The binder covered a stretch of β-sheet and a neighboring group of helices on holo-[acyl-carrier-protein] synthase from Herpetosiphon aurantiacus. The sheet mixed hydrophobic side chains with serines, while the helices offered aromatic rings bordered by charged residues.

Target sequence: MLVTGVDLIEIDRINQAVSRWGQRFARRVWTEAEWLRCRDSAQSLAARWAAKEAAAKALGVGLKGIGHPACAVAWREIEVANDTQGKPLLRLHGAAQQRANELGIRHWSVSLSHSGDQAIAFVVGMG

Starting minibinder, 80 residues: MTPEELLKQSSESSSEILAAILGVPDPPGVKLKKPLSPEFQKKIAALMKDILAPIEGETDPEALLLKRLFRAFIAKVESQ

Folding the sequences together gives this model.
């Protein structure tokens, strides 16, 4: 059982969105832990946006604030945390975790990168 | 329209993005707005190696396809 997702985003689009719509928008998307870690790095914020999009695609769900899908999760329910070595890891909460349970997905891998004005995330879930 | 909707409007499916990264020939469904720099291709290849490790033992058809595609891209990048 394998689910996958990938997303590629322009970093400037994320930077402009944070600048234009401010903390109210940012708090809907990034957790406090993500924000504290990444707030000075548009690249890191963009990579985490891409990770949340990639994870939502892997789960087959929508993200709140975008249309009215039958199953939507909050952006903050898909969290990029870090292990003790600083390696990114995926933590699901609430409805996102419930969806993973329904699919029988128990283990997640996330990888992030950026270069120039592009950020990418790959997500794999295994049951 | 929310900021989230504005940002997502140009987001493609995972299959479309993978096809564009891999440079799928004949019927390209999606073309990246910006070409991937050689530097970014190397970083993506390294990222694909990170993803391949936990799925090495997986044998279902989707895992086998993903491994084949990622290995082909890694090989292409490393030959440059």
């Amino acid at each position: 059982m394998l689910v996958t997702g990938v997303d590629l985003i322009e970093i400037d689009r994320i930077n402009q969105a944070v600048s234009r719509w401010g903390q109210r928008f940012a708090r809907r998307v990034w957790t406090e832990a993500e924000w504290l870690r990444c707030r000075d790095s548009a690249q890191s914020l963009a990579a985490r946006w891409a990770a949340k999009e990639a994870a939502a695609k892997a789960l087959g769900v929508g993200l709140k604030g975008i249309g009215h899908p039958a199953c939507a999760v909050a952006w903050r329910e898909i969290e990029v945390a870090n292990d003790t070595q600083g390696k990114p890891l995926l933590r699901l909460h609430g409805a996102a975790q419930q969806r993973a349970n329904e699919l029988g997905i128990r283990h997640w891998s996330v990888s992030l990168s950026h270069s120039g004005d592009q950020a990418i995330a790959f997500v794999v879930g295994m049951g | 329209m929310t900021p989230e909707e504005l940002l997502k409007q140009s987001s493609e499916s995972s299959s479309e993005i993978l096809a564009a990264i891999l440079g799928v020939p004949d019927p390209p469904g999606v073309k990246l707005k910006k070409p991937l720099s050689p530097e970014f291709q190397k970083k993506i290849a390294a990222l694909m190696k990170d993803i391949l490790a936990p799925i090495e033992g997986e044998t279902d058809p989707e895992a086998l396809l993903l491994k084949r595609l990622f290995r082909a891209f890694i090989a292409k990048v490393e030959s440059q």

The binder's first helix lay against the target's helices, and its other three reached the sheet. All structures here were modeled, so every binding outcome is a prediction rather than a measurement. Each step edited the running best, initially the starting design. Residues belong to the binder unless marked as the target's.

## Step 1: E5F and K43T

E5, in helix 1, touched target I66, and K43, in helix 3, hydrogen-bonded to the backbone of target H114. My read on the prediction: probably no real difference in affinity. F5 grazed target G65, and T43 met target S115. Neither original contact seemed essential, and the edits were not kept.

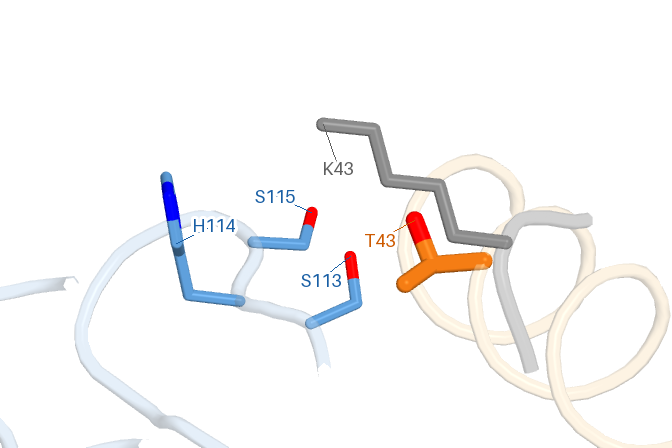
K43T beside target S113, H114 and S115, with the old side chain gray, the new one orange and target residues blue. In every panel, a dashed line is a polar contact in that particular model; some don't hold up in repeat predictions, and the text doesn't count them.

## Step 2: K43R and F70V

K43 bonded to target H114, while F70, in helix 4, rested on target F122. Computed for this pair: much weaker binding. R43 preserved the bond, but V70 made no lasting contact. Losing the ring-to-ring packing was a plausible cause, though it was not tested alone.

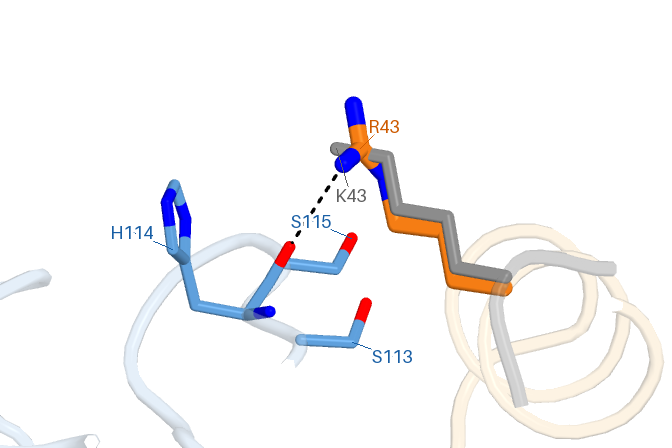
K43R near target S113, H114 and S115.

## Step 3: P3W and L36S

P3, in helix 1, touched target W21 and F25, and loop residue L36 brushed target Q118. Binding-wise, the variant was predicted to be improved, and it became the running best. W3 kept both aromatic partners and added target R28, while S36 hydrogen-bonded to target D117 and Q118. A broad ring suited the aromatic patch and a hydroxyl suited the polar turn, so either edit could have helped.

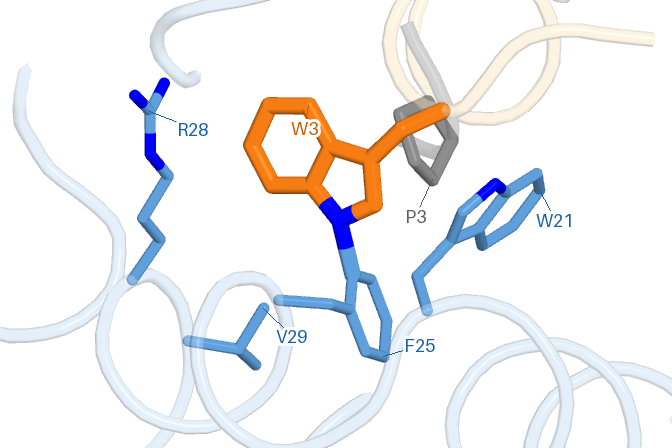
P3W with target W21, F25 and R28.

## Step 4: K34W and F40L

The loop backbone at K34 bonded to target Q118. F40, in helix 3, nestled among target L8, H114, S115 and Q118 through I120. With both edits in, expected affinity was far lower. The binder could no longer be placed reliably. Leucine may have been too small for the ring's site, although the bulky W34 could also have interfered.

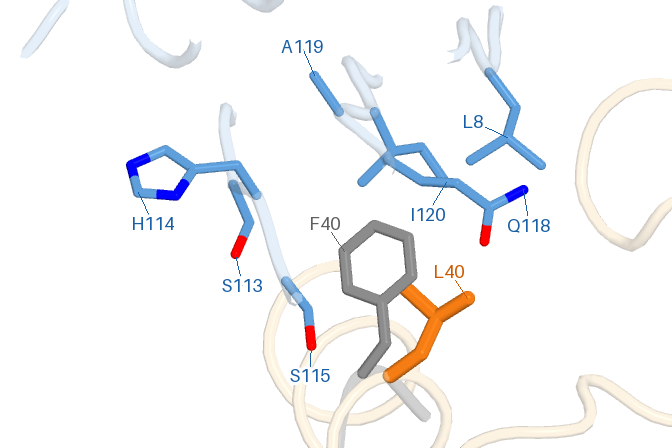
F40L amid target L8, H114, Q118 and I120.

## Step 5: W3P and L7F

In helix 1, W3 touched target W21, F25 and R28, and L7 touched target W49, I66 and W75. My read on the modeled pair: probably no change in affinity. P3 met target W21 and I66, while F7 reached target F25, W49, G65 and W75. One ring may have compensated for the other. The running best stood.

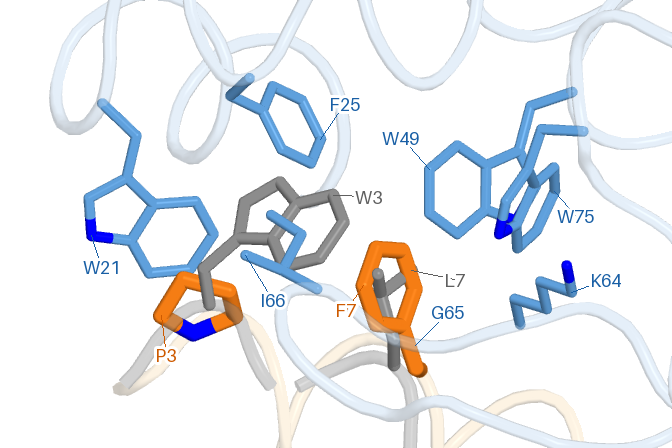
L7F and W3P with target W21, F25, W49 and W75.

## Step 6: F40A and I51A

F40 occupied its site between target L8 and I120, while I51, further along helix 3, touched target S109, S111, F122 and V124. Computed for the two alanines: far weaker binding. No dependable placement emerged, probably because two methyl groups could not replace so much hydrophobic packing against the sheet.

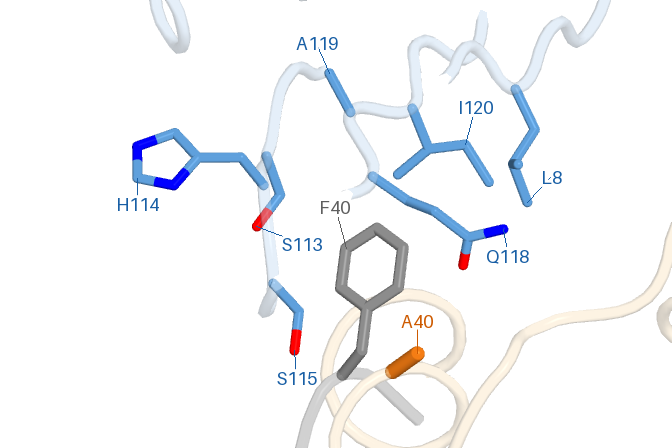
F40A amid target L8, H114, Q118 and I120.

## Step 7: L47R and P54E

In helix 3, L47 lay across target S111, L112, S113 and F122, while P54 skimmed target S109 and M126. In predicted binding, this variant was improved, and both edits joined the running best. R47 retained most of leucine's partners. E54 formed a salt bridge with target K87 and a hydrogen bond with target S109. These polar links, and removing a proline from a helix, offered plausible explanations, but neither edit was isolated.

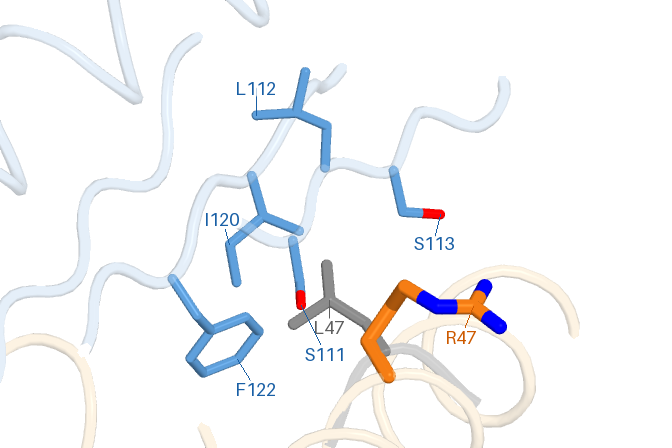
L47R over target S111, S113 and F122.

## Step 8: M1T and F40E

The terminal M1 brushed target R20 and W21, and F40 still sat against target L8, I120 and their neighbors. Once these edits were in, predicted affinity was much lower. The model found no convincing arrangement, consistent with the cost of burying a charge in a largely hydrophobic site.

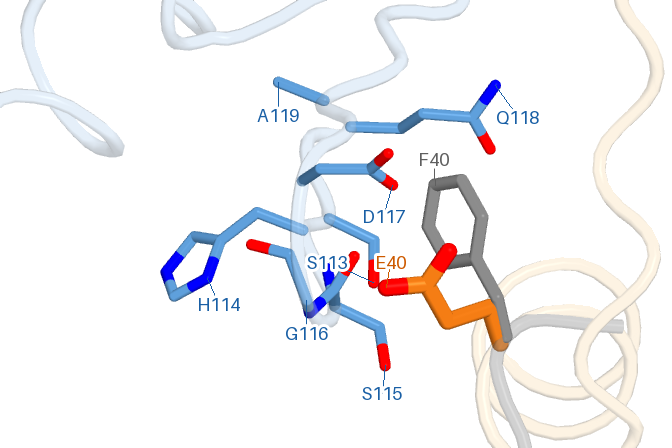
F40E, with the variant laid onto the earlier pose, beside target S113 through A119.

## Step 9: P25G and E58M

Both sat in loops, P25 without a steady partner and E58 against target M126. My read on this prediction: probably a large loss in affinity. M58 added target L2, and G25 remained unengaged, while K33 lost its hold on target L8. The edited residues' contacts did not explain the drop; glycine may have loosened the loop.

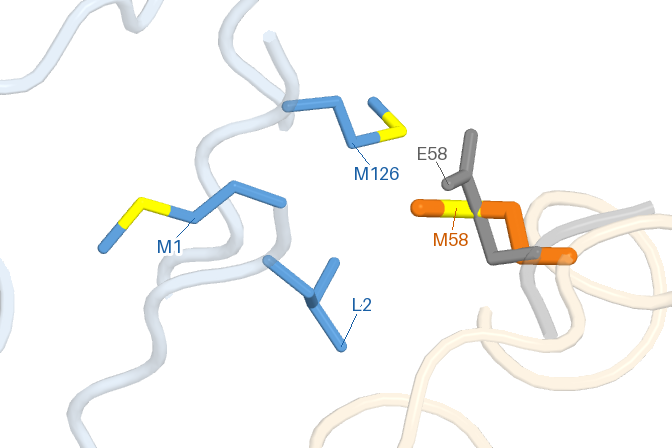
E58M near target M1, L2 and M126.

## Step 10: V24L and V30P

Neither loop valine had a consistent target contact. Computed for these edits: much weaker binding. Their replacements had none either, but W3 and L6 lost contact with target W21. An altered loop shape may have shifted helix 1 from a distance.

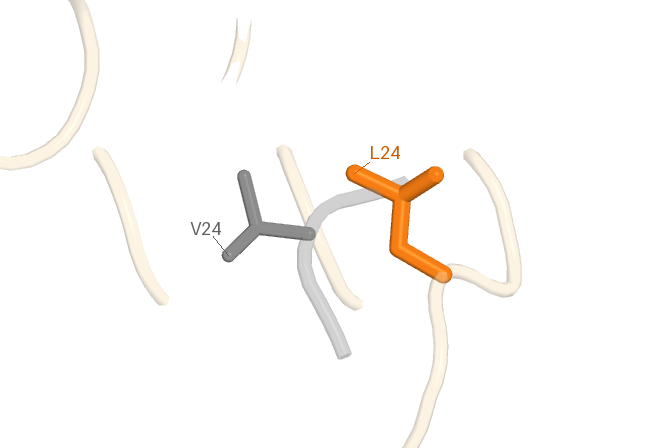
V24L, with the old binder laid onto the new pose and no target residue close enough to draw.

## Step 11: S10M and R47S

S10, in helix 1, hydrogen-bonded to target E53, and R47 lay on target S111, S113 and F122. Binding-wise, the modeled variant was essentially unchanged, and it was not kept. M10 leaned on target W49, while S47 bonded to both target serines and still touched target F122. Position 47 apparently did not require a long or charged side chain.

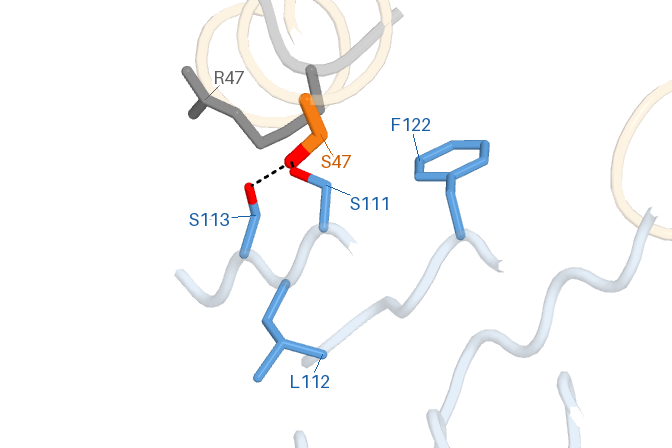
R47S over target S111, S113 and F122.

## Step 12: L6Y and A63S

L6, in helix 1, touched target R13, W21 and W49, and A63, in helix 4, grazed target L2. With this pair in place, expected affinity was far lower. Y6 exchanged target W49 for target A17, while S63 kept its faint contact. Tyrosine may have fitted poorly, or serine may have destabilized its helix.

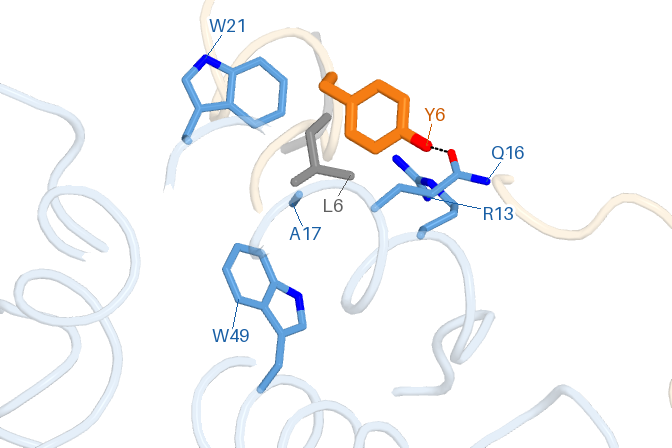
L6Y among target R13, A17, W21 and W49.

## Step 13: K33S and P35G

Loop residue K33 touched target L8 and bonded to its backbone, despite the nearby positive charge of target R13. P35 brushed target L8 and Q118. My read on the computed result: probably a steep loss in affinity. S33 disengaged, G35 only skimmed target Q118, and K34 lost its backbone bond. Lost contacts and a floppier loop likely outweighed any relief from charge repulsion.

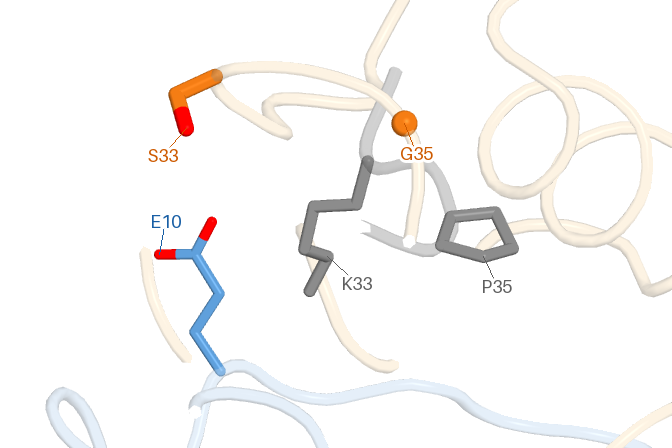
K33S and P35G near target E10, with the old binder laid onto the new pose.

## Step 14: W3P and E12A

W3 covered target W21, F25 and R28, and loop residue E12 bonded through its backbone to target K57. Computed for this variant: much weaker binding. P3 lost target R28, while A12 kept the backbone bond. Unlike in step 5, no new ring replaced the tryptophan, although removing a negative charge near target K57 might also have mattered.

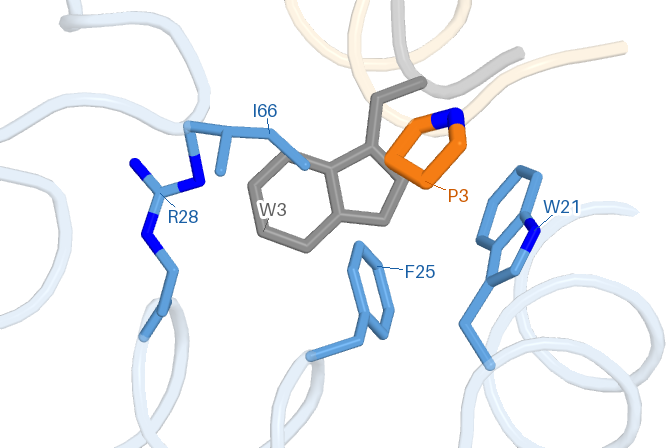
W3P with target W21, F25, R28 and I66.

## Step 15: L18R and D60N

L18, in helix 2, touched target V6, and loop residue D60 bonded to the backbone of target L2. Predicted binding was severely impaired. The binder's position became uncertain, leaving no contacts to interpret. Arginine was plausibly a poor match for the hydrophobic strand, though D60N could have contributed.

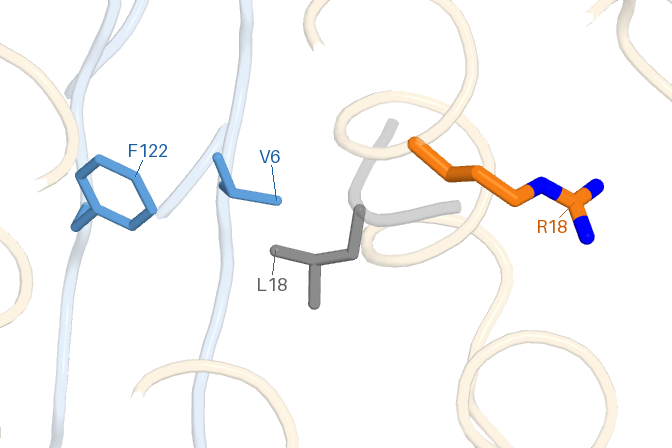
L18R near target V6 and F122, with the variant laid onto the earlier pose.

## Step 16: P35I and L66I

P35 lightly met target L8 and Q118, and L66, in helix 4, touched target T4. Once both isoleucines were in, computed affinity was about the same, so neither was kept. I35 settled against target L8, and I66 retained target T4. Branched isoleucine may have restrained the loop better than glycine had.

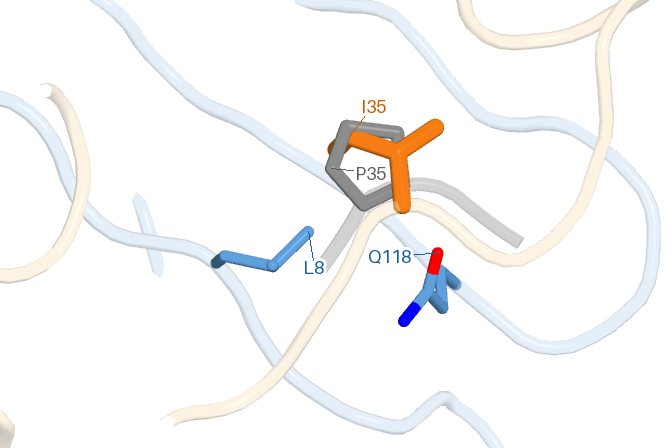
P35I beside target L8 and Q118.

## Step 17: W3P and S36L

These edits reversed step 3. W3 lay against target W21, F25 and R28, and S36 bonded to target D117 and Q118. My read on the modeled reversal: probably a loss in affinity. P3 gave up target R28, and L36 lost the hydrogen bonds. A salt bridge from E4 to target R28 appeared but seemingly did not make up the difference.

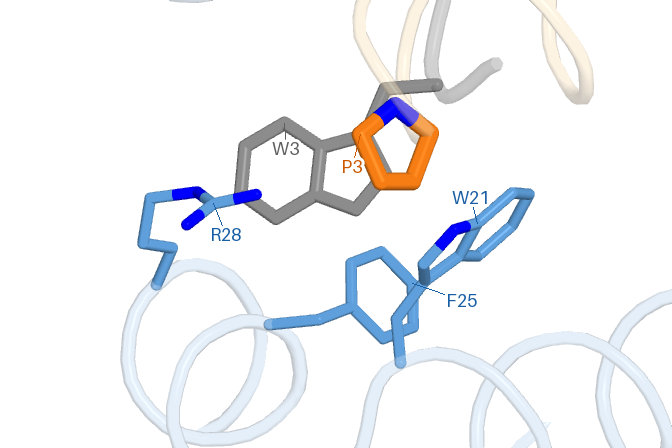
W3P beside target W21, F25 and R28.

## Step 18: S14Q and K33V

S14, in helix 2, bonded to the backbone of target V6, and K33 to that of target L8. With these edits made, predicted affinity was much lower. Q14 hydrogen-bonded to target T4, G5 and V6, while V33 touched target L8 without the bond. As in step 13, losing the lysine may have been costly, or glutamine may have crowded the strand.

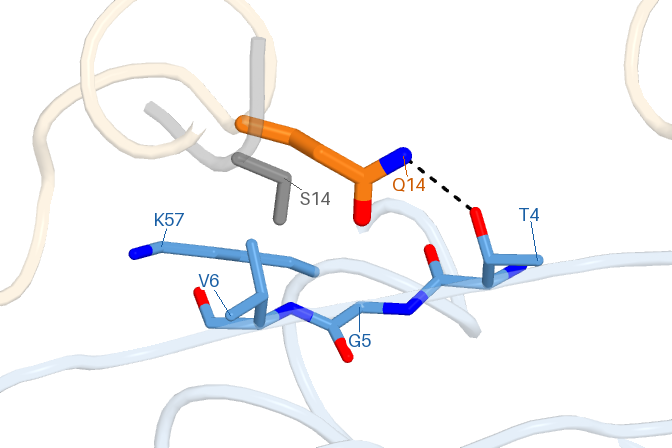
S14Q with target T4, G5, V6 and K57.

## Step 19: L7R and I44M

L7 sat among target W49, G65, I66 and W75, and I44, in helix 3, touched target I120 and F122. Computed for the pair: far weaker binding. R7 formed a salt bridge with target E53 but lost target I66, and M44 lost target F122. The bridge probably could not repay the altered packing and the cost of partly burying a charge.

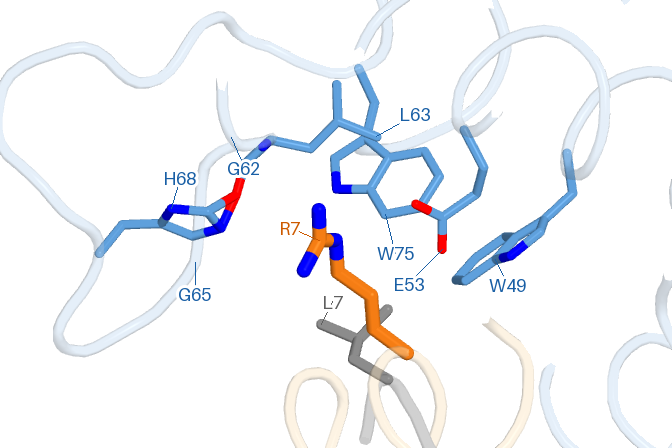
L7R among target W49, E53, L63 and W75.

## What this target wants

The best design overall came from step 7. It carried P3W, L36S, L47R and P54E, and was predicted to bind better than the start.

Final sequence: MTWEELLKQSSESSSEILAAILGVPDPPGVKLKKPSSPEFQKKIAARMKDILAEIEGETDPEALLLKRLFRAFIAKVESQ

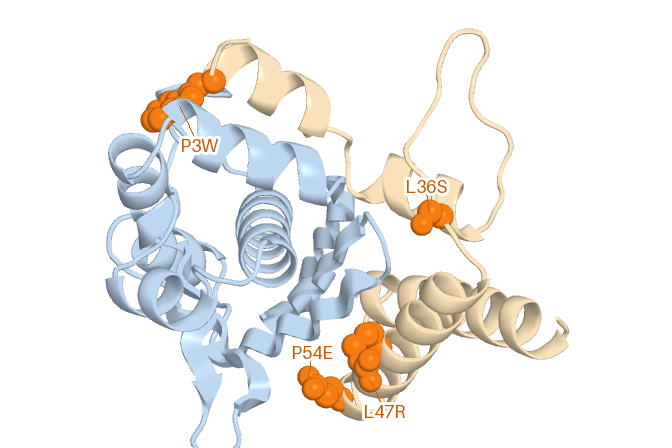
The final complex, with the target pale blue, the binder pale orange and side chains that differ from the start as orange spheres.

Because edits came in pairs, preferences at single positions remained inferences. On the sheet, the predictions most consistently favored phenylalanine at 40: every variant replacing it lost a reliable placement. They also favored keeping hydrophobic L18, I44, I51 and F70. Against the target's helices, they favored leucine at 6, a hydrophobic residue at 7, and an aromatic ring at 3 or possibly 7.

Around those patches, the predictions favored polar residues with specific partners: K33 for the backbone of target L8, S36 for target D117 and Q118, and E54 for target K87 and S109. Positions 5, 10, 43 and 47 looked more forgiving.

The predictions argued against charges at 7, 18 or 40, against shrinking the hydrophobic anchors, and against trading loop prolines for glycine. They also favored leaving the loop at 24 to 30 alone, even though the residues edited there had no steady hold on the target.